The target is the Doc toxin (death on curing protein) from Rhodopirellula, or possibly one domain of it: MKIQLSKAAANDIHEIETYTLSNFGTSQTLDFLGKLEDALTLISTQSAMGTLRPEFDPPNHQFRYQAILRSFIVVYEEHEESLLVAQIIHGSRNLLSELLRESGDETE

The starting binder is a nanobody, numbered sequentially along its chain: EVQLQESGGGLVQAGGSLRLSCAASGSTVIFLRMGWYRQAPGKQREVVAVITGNGLPIYVDSVKGRFTISRDNAKNTVYLQMNSLKPEDTAVYYCNVKTIIDGGKEEWGKGTLVTVSS

The two are predicted to dock like this:
């Protein structure tokens, strides 16, 4: 499935990259980039893995929320031929725990 | 299918310069990053420089100030300008990209040899 980044999501990634490089250096930034790339790749092939959160959805949209890297949430929506990443946000501890719980316990 | 073709390697004296190029062909996919790695005889492959999809260059300390990575998105090509070359820069240099295609894959070029003589 083809993945698309909104302008907002591309800017989110750029801010995280720049912050990580400035504060933690090259090794940490390359590690983050690799993990982010792997996470987006996984979402592009398993688009139903993210959690639906109807309380955040505007009319006629179904966003999915996927916690990644223990610190970030990918907000995305599947379209007919593509998957649109709308945002990548820093998750609060409570929201991250809630999303991990919703995804975690069933082995069906 | 993405294919990578490196060029620009060769033999150069210490203090000299080379420019490596790597063209990606076979698809119009979005690359999250492009980069250069190198492997000297008897050593593990190591990162040299990476440029992100948003154009942020990232260098290992040993090449910072001497090497410059850039990309041309219209040509899906990444470049490495290598200045002030040292014998310890001698290695096979590999182009690397990360793609978002079904299953997502890291792709490697075949490598181009850079030899820096003292």
């Amino acid at each position: 499935m083809k993945i698309q980044l909104s302008k907002a999501a591309a800017n989110d990634i750029h801010e995280i990259e720049t912050y990580t490089l400035s504060n933690f250096g090259t090794s940490q930034t390359l590690d983050f980039l690799g993990k982010l790339e792997d996470a987006l790749t996984l979402i592009s092939t398993q688009s139903a893995m993210g959690t639906l959160r109807p309380e955040f959805d505007p009319p006629n949209h179904q966003f999915r929320y996927q916690a990644i890297l223990r610190s970030f949430i990918v907000v995305y929506e599947e379209h007919e031929e593509s998957l649109l990443v709308a945002q990548i946000i820093h998750g609060s501890r409570n929201l991250l725990s809630e999303l991990l719980r919703e995804s975690g316990d069933e082995t069906e | 299918e993405v294919q990578l073709q490196e060029s620009g390697g060769g033999l150069v004296q210490a203090g000299g310069s080379l420019r490596l190029s790597c063209a990606a062909s076979g698809s119009t996919v979005i690359f999250l990053r492009m980069g250069w790695y190198r492997q000297a005889p008897g050593k593990q492959r190591e990162v040299v420089a990476v440029i992100t999809g948003n154009g942020l260059p990232i260098y290992v300390d040993s090449v910072k100030g001497r090497f410059t990575i850039s990309r041309d998105n219209a040509k899906n090509t990444v470049y490495l300008q290598m200045n002030s070359l040292k014998p310890e820069d001698t290695a096979v240099y590999y182009c690397n990209v990360k793609t978002i295609i079904d299953g997502g894959k890291e792709e490697w070029g075949k490598g181009t040899l850079v030899t820096v003589s003292s």

All structures and changes in binding described here come from computer prediction, not laboratory measurement.

## Mutant 1

What does V50T, in CDR2, do to the starting design?

Result: It is predicted to be harmful, so the starting design remains the running best. Binder Val50 packs against target Leu30, whereas the mutant has no reliable docked arrangement. Threonine is about the size of valine but swaps a methyl for a hydroxyl, which probably suits a hydrocarbon neighbor poorly.

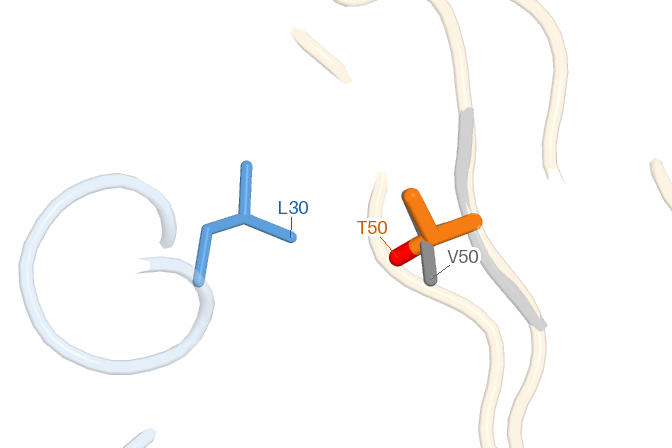
V50T beside target Leu30, overlaid on the earlier pose, with the old side chain gray, the new one orange and the target blue. Throughout, dashed lines are the polar contacts of just the one model drawn; the text counts only contacts that most of the models share.

## Mutant 2

How does the starting design respond to I30S in CDR1 together with T99D in CDR3?

Result: The mutant is a far better predicted binder and becomes the running best. Binder Ile30 only grazes target Ile3, and Ser30, Thr99 and Asp99 make no consistent target contact. Elsewhere, binder Ile100 gains packing on target Glu37, while Leu32 loses it and Thr52 leaves target Leu33. These shifts do not readily explain the gain, which may be indirect and cannot be credited to either mutation alone.

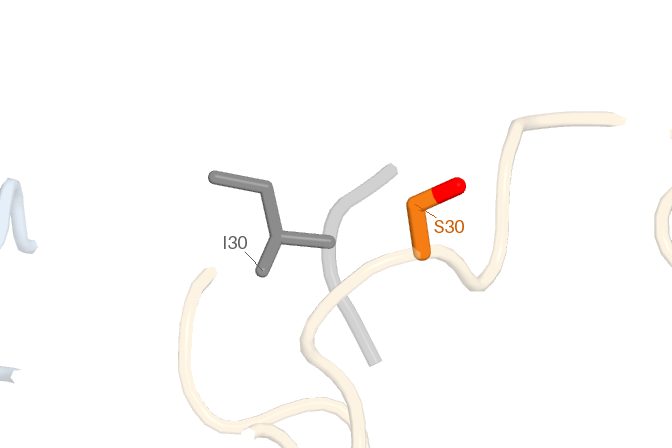
I30S, with the old binder overlaid on the new pose and no target residue near enough to draw.

## Mutant 3

What follows from combining R33Y, L56V and K98R, one in each CDR?

Result: The combination is predicted to be very harmful and is dropped. In the running best, binder Arg33 forms a salt bridge with target Glu37, Lys98 pairs with Glu37 and Asp38, and Leu56 rests on target Glu17 and Leu21. The mutant cannot be placed with confidence. Losing a positive charge beside acidic residues is a plausible cause, though the three mutations are not separated here.

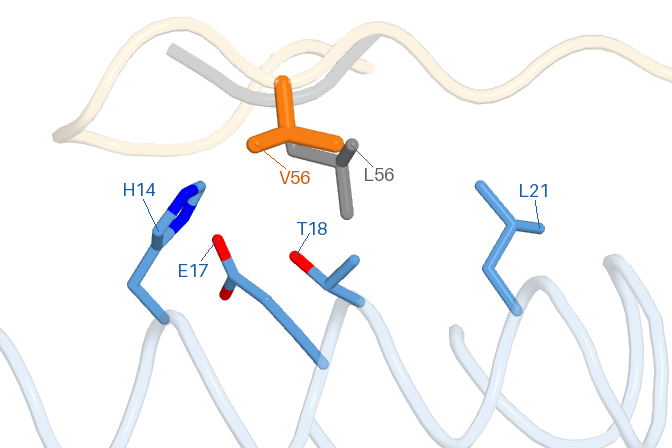
L56V overlaid on the earlier pose, with target His14, Glu17, Thr18 and Leu21.

## Mutant 4

How do T52S and N54D in CDR2 fare alongside I101Q in CDR3?

Result: They give a poorer predicted binder and are not kept. Binder Ser52 retains threonine's hydrogen bond to target Glu17 but not its packing. Asp54 adds a hydrogen bond to target His14, yet brings a negative charge close to Glu17. Gln101 packs on target Lys2 and Ile3, which isoleucine only brushes, and hydrogen-bonds to the Ile3 backbone. Repulsion and lost packing may outweigh the new bonds.

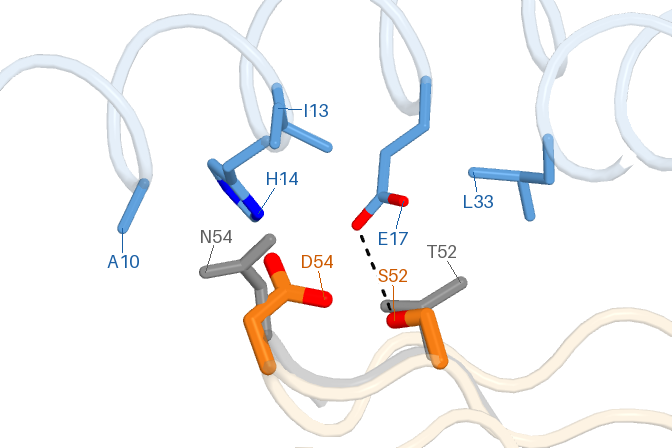
N54D and T52S near target His14, Glu17 and Leu33.

## Mutant 5

What is the effect of R33W in CDR1 with I100N and I101D in CDR3?

Result: The predicted harm is large, and the running best stands. No dependable pose emerges. The mutations remove binder Arg33's salt bridge to target Glu37, put a polar group where Ile100 packs on Glu37 and Leu40, and place a charge where Ile101 skims target Lys2 and Ile3. Any of these could contribute.

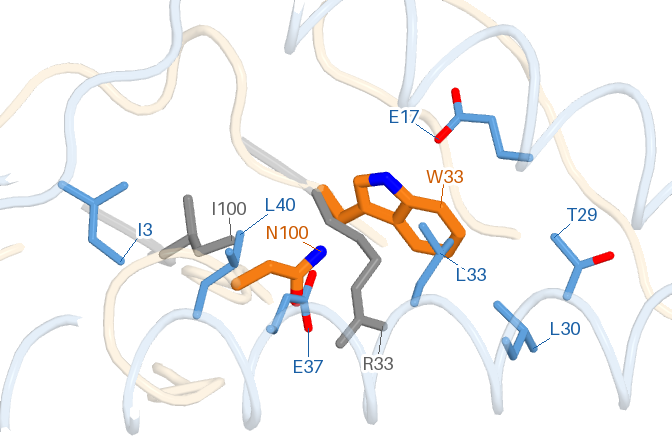
R33W and I100N overlaid on the earlier pose, near target Ile3, Leu33, Glu37 and Leu40.

## Mutant 6

What happens with Y59W in CDR2 and I100V in CDR3?

Result: This is a much poorer predicted binder, and it is set aside. Binder position 59 keeps its hydrogen bond to target Thr26, which uses the binder's backbone. Val100 still meets target Glu37 and packs on Ile3, but loses isoleucine's contact with Leu40. The shorter side chain may fill this site less well, although the tryptophan could also be responsible.

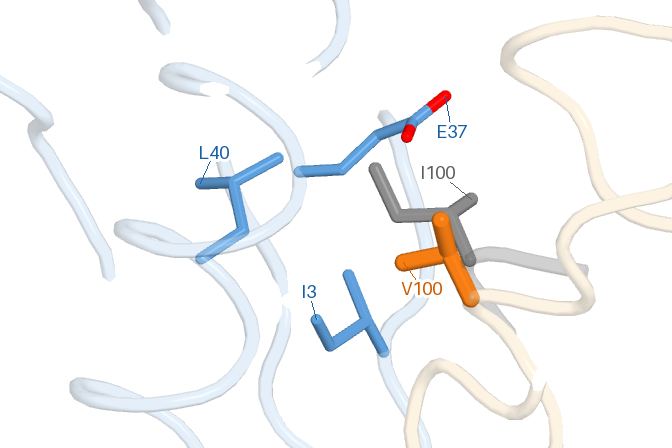
I100V with target Ile3, Glu37 and Leu40.

## Mutant 7

How does CDR2 take V50W and T52E together?

Result: The pair is predicted to be strongly harmful and is discarded. Binder Val50 sits against target Leu30 and Thr52 hydrogen-bonds to target Glu17, but the mutant finds no convincing placement. Tryptophan may be too bulky for valine's spot, and glutamate would set one acid against another.

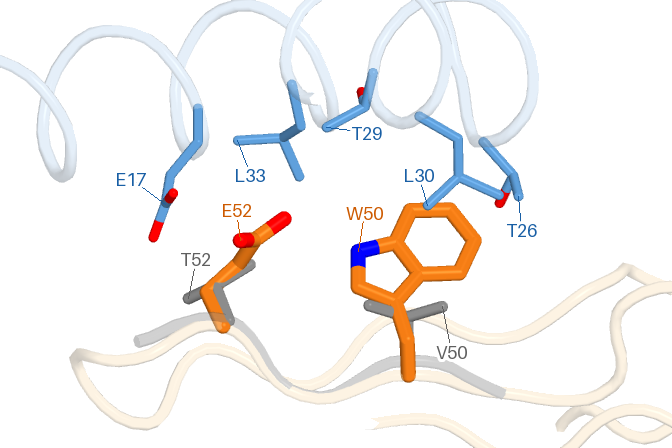
T52E and V50W overlaid on the earlier pose, near target Glu17, Leu30 and Leu33.

## Mutant 8

What does I100F do on its own in CDR3?

Result: It is predicted to be helpful, and the mutant becomes the running best. Binder Phe100 packs on the same target residues as isoleucine, Glu37 and Leu40. With the partners unchanged, the gain probably reflects fit: a broad, flat ring can cover more of the leucine and of the glutamate's hydrocarbon stem.

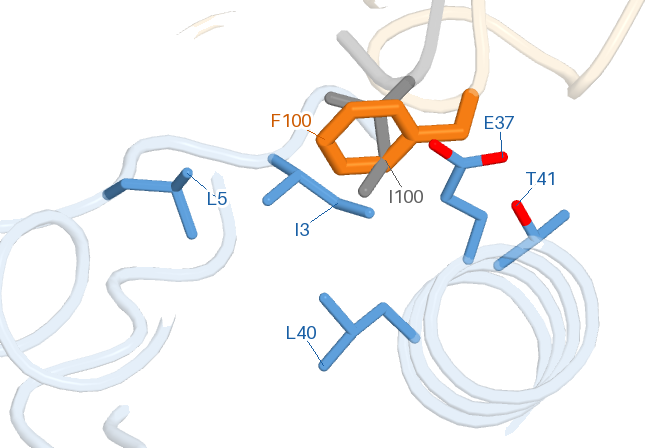
I100F among target Ile3, Leu5, Glu37, Leu40 and Thr41.

## Mutant 9

What comes of F100L, G103S and G104F, all in CDR3?

Result: The mutant is a far poorer predicted binder, so Phe100 stays. Binder Leu100 makes only glancing contact with target Leu5 and Glu37, while Phe104 takes over the packing on Glu37 and Leu40. Ser103 loses glycine's faint touch on target Thr41. Also gone are binder Lys98's salt bridge to target Asp38 and a backbone hydrogen bond between binder Ile101 and target Ile3. A ring supplied from another position seems to cost the loop its register.

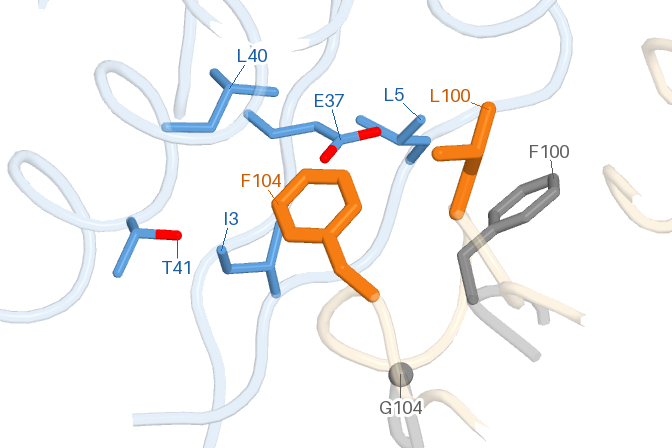
F100L and G104F near target Glu37, Leu40 and Thr41, with the old binder overlaid on the new pose.

## Mutant 10

How does V29S in CDR1 fare with G104P and K105I in CDR3?

Result: This is a better predicted binder, and all three mutations enter the running best. Binder Pro104 packs on target Thr41, which glycine only grazes; positions 29 and 105 have no lasting target contact before or after. Binder Phe31 gains packing on target Leu5 and Ile13, and Phe100 on Ile3, while Ile58 leaves target Leu30 and Lys98 loses its bridge to Asp38. Proline may steady the loop, but its share is not isolated.

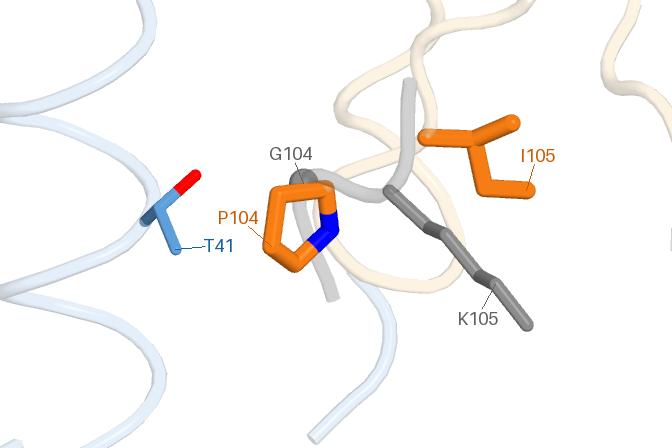
G104P and K105I with target Thr41.

## Mutant 11

What do the neighboring CDR2 mutations I58E and Y59K do?

Result: They are predicted to be very harmful and go no further. Binder Ile58 packs on target Leu21 and Thr26, and the Tyr59 backbone hydrogen-bonds to Thr26. With both residues charged, the docking becomes uncertain. Burying glutamate against a leucine is probably costly, though the lysine may matter too.

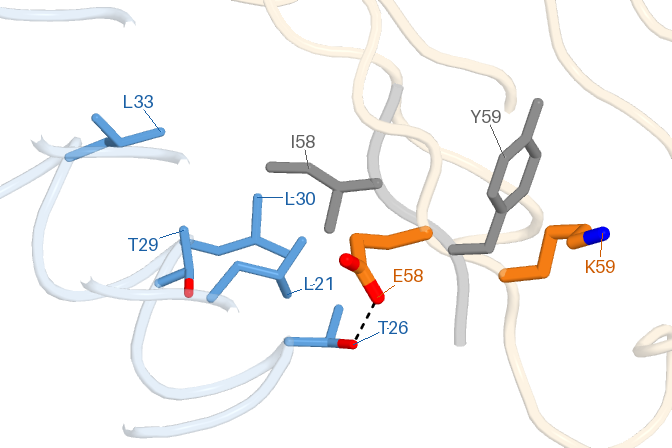
I58E and Y59K near target Leu21, Thr26 and Leu30.

## Mutant 12

What is the effect of F100L alone?

Result: It makes a much poorer predicted binder and is rejected. Binder Phe100 packs on target Ile3, Glu37 and Leu40, all of which leucine only brushes. Binder Ile101 loses its packing on target Lys2 and its backbone bond to Ile3, and Phe31 leaves Ile13. New packing by binder Ile58 and Lys98 does not compensate. Hydrophobicity alone seems insufficient here; the ring's shape may also hold its neighbors in place.

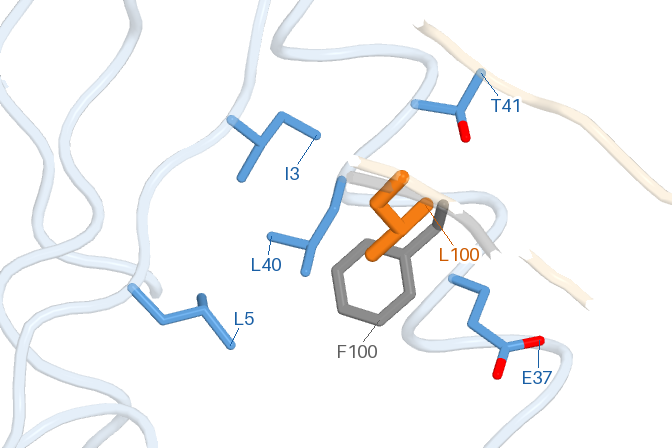
F100L among target Ile3, Glu37 and Leu40.

## Mutant 13

How does N54G in CDR2 fare with D99N and I101L in CDR3?

Result: Large harm is predicted, leaving the running best unchanged. Binder Gly54 loses asparagine's hydrogen bond to the target Ala10 backbone and most of its contact with His14. Ile101 packs on target Lys2, Ile3 and Leu5 and pairs backbones with Ile3, whereas Leu101 just skims Lys2 and Ile3. Position 99 still has no stable target contact. Two attachment points loosen together, which probably outweighs added packing by binder Ile58 and Lys98.

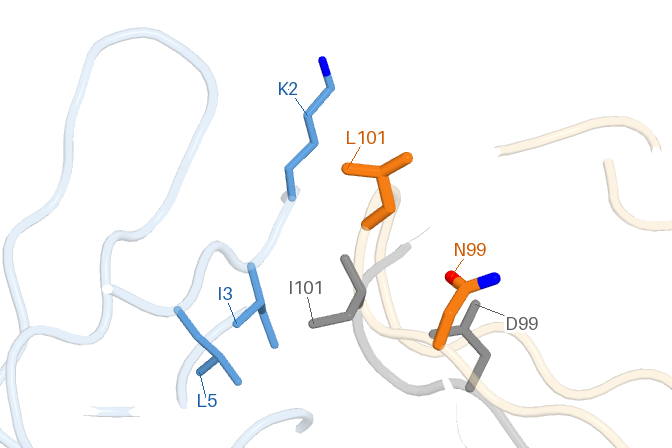
I101L and D99N near target Lys2, Ile3 and Leu5.

## Mutant 14

What follows from L56N and Y59L in CDR2 plus I101M in CDR3?

Result: The mutant is a poorer predicted binder and is not carried forward. Binder Asn56 trades leucine's packing on target Glu17 and Leu21 for a hydrogen bond to Glu17, and Asn54 gains one too. Leu59 keeps the backbone bond to target Thr26. Met101 keeps its own to target Ile3, but packs on Ile3, Gln4 and Leu5, leaving Lys2. Lost nonpolar contact at position 56 is one possible cause among three mutations.

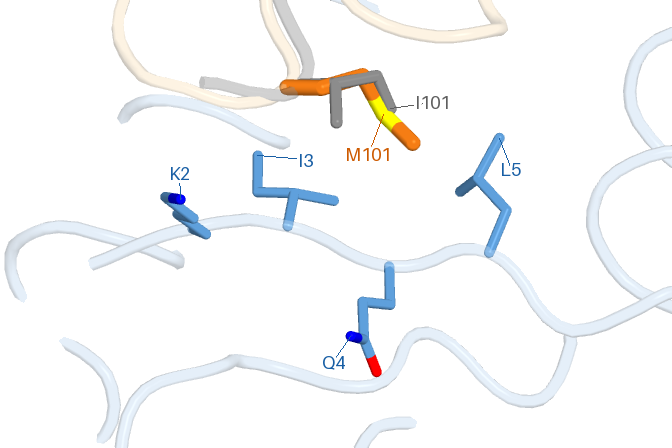
I101M with target Lys2, Ile3, Gln4 and Leu5.

## Mutant 15

What does L56V do by itself?

Result: It is predicted to be harmless, with no real gain, so the running best keeps Leu56. Binder Val56 lightly touches target His14, Glu17, Thr18 and Leu21 in place of leucine's firmer packing, and Asn54 gains a hydrogen bond to Glu17. This tolerance suggests that mutant 3 suffers mainly from its other mutations, although the background differs.

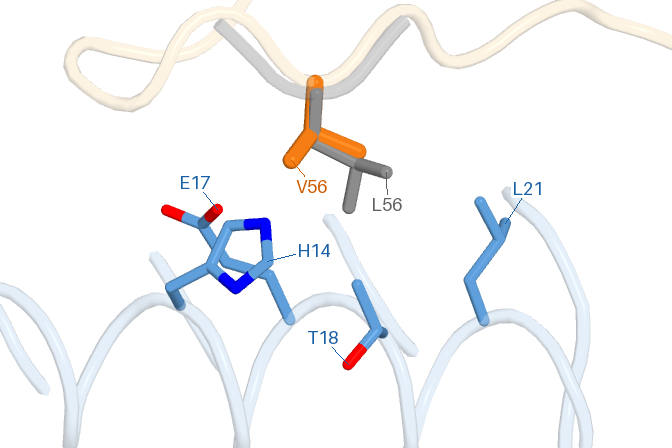
L56V with target His14, Glu17, Thr18 and Leu21.

## Mutant 16

How does the running best respond to R33I in CDR1?

Result: This single mutation is predicted to be severely harmful and is dropped. Isoleucine cannot replace binder Arg33's salt bridge to target Glu37, and no trustworthy pose remains. The long, charged side chain appears to be an anchor.

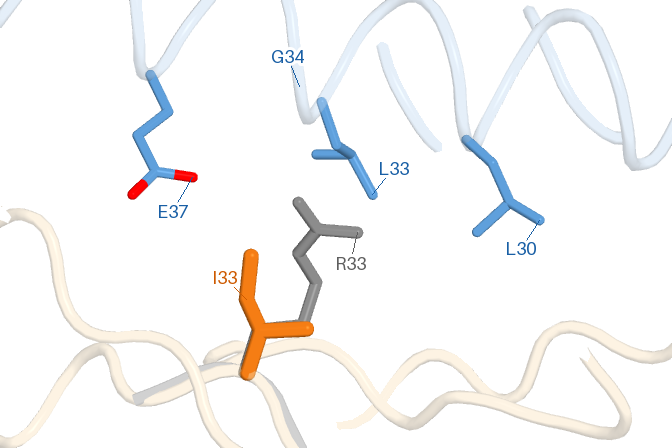
R33I near target Leu30, Leu33, Gly34 and Glu37.

## Mutant 17

What happens with R33E at the same position?

Result: It gives a poorer predicted binder, so Arg33 stays. The salt bridge gives way to a like-charge encounter between binder Glu33 and target Glu37, and binder Ile101 loses its packing on target Lys2. Repulsion fits the decline, but the contacts do not explain why glutamate costs less than isoleucine.

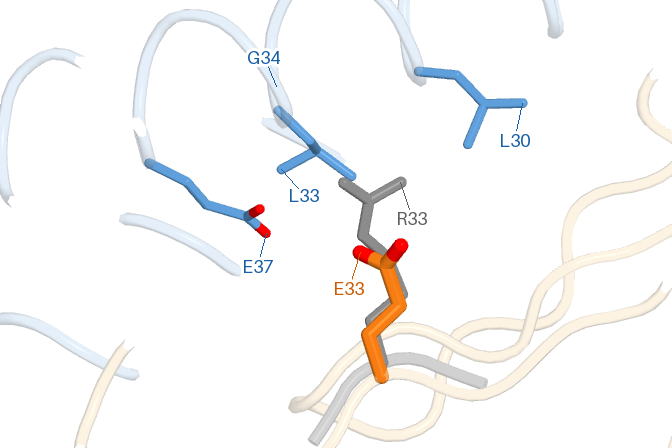
R33E near target Leu30, Leu33, Gly34 and Glu37.

## Mutant 18

What do T52M in CDR2 and P104I in CDR3 do together?

Result: They are predicted to be highly harmful, and neither is kept. The mutant's position on the target is unresolved. Methionine lacks the hydroxyl that lets binder Thr52 bond to target Glu17, and isoleucine lacks the rigid ring that Pro104 sets against target Thr41. Either loss could be responsible.

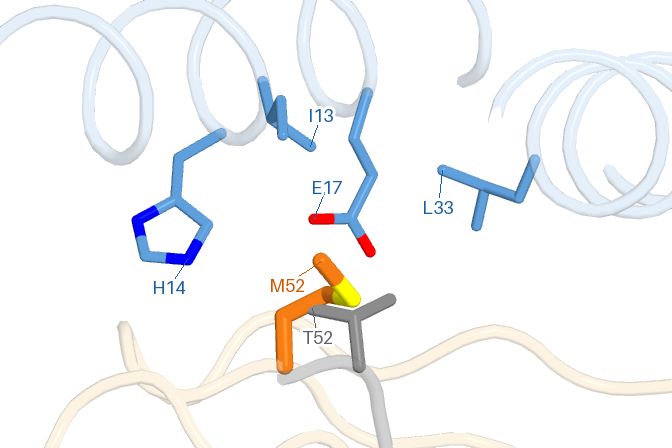
T52M near target Ile13, His14, Glu17 and Leu33.

## Mutant 19

How does CDR3 take F100W and I101W together?

Result: The mutant is a far poorer predicted binder, and the running best holds. Binder Trp100 keeps phenylalanine's partners and adds target Thr41, but Trp101 only grazes target Lys2 and Gln4, without the backbone bond to Ile3. Binder Phe31 loses target Leu5 and Ile13, while Leu32 gains Glu37. Two large rings may crowd the loop away from the target's strand.

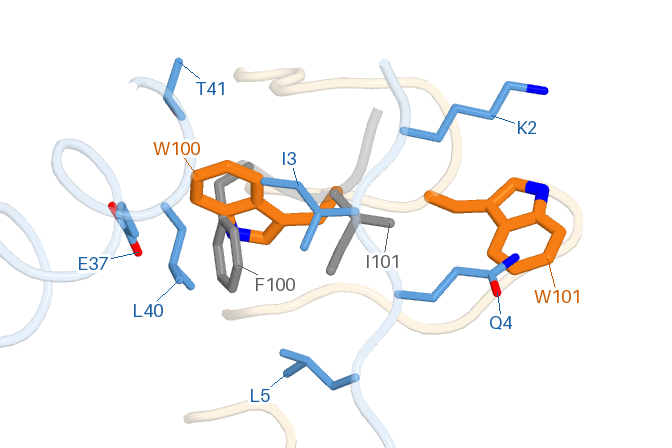
F100W and I101W near target Lys2, Ile3, Gln4, Glu37, Leu40 and Thr41.

## The overall best

Mutant 10 is the best design, carrying V29S, I30S, T99D, I100F, G104P and K105I. It is a far better predicted binder than the start, with a confidently modelled interface.

Its sequence is: EVQLQESGGGLVQAGGSLRLSCAASGSTSSFLRMGWYRQAPGKQREVVAVITGNGLPIYVDSVKGRFTISRDNAKNTVYLQMNSLKPEDTAVYYCNVKDFIDGPIEEWGKGTLVTVSS

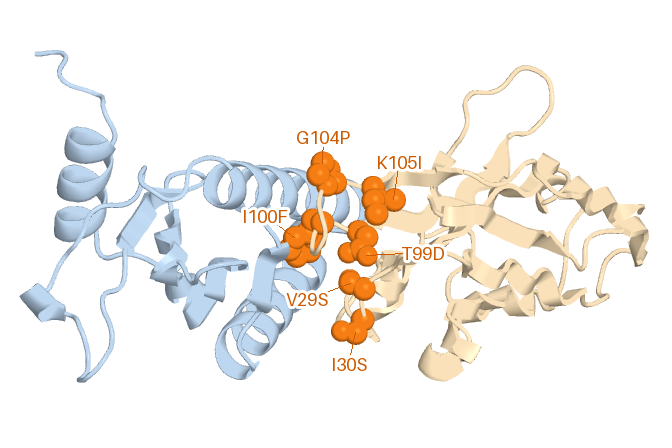
The final complex, with the target pale blue, the binder pale orange and the side chains that differ from the start as orange spheres.

## What this target wants

The predictions favor a binder that covers the target's helical face and pairs with its N-terminal strand. The clearest preferences, each tested by single mutations, are arginine at binder position 33 opposite target Glu37, phenylalanine at 100 against Ile3, Glu37 and Leu40, and nonpolar valine at 50 against Leu30.

Evidence from combined mutations is less certain. It favors binder Ile101 along the strand, Pro104 on target Thr41, Ile58 on target Leu21 and Thr26, and small, neutral hydrogen-bonding residues, Thr52 and Asn54, near target Glu17 and His14. Binder position 56 accepts leucine or valine. Binder Lys98 adds a second salt bridge to Glu37, while Phe31, framework Val47 and the Tyr59 backbone complete the interface.

The predictions disfavor acids facing target Glu17 or Glu37, polar groups at the nonpolar contacts, a smaller side chain at binder position 100, and bulky CDR3 changes that break the backbone pairing with target Ile3.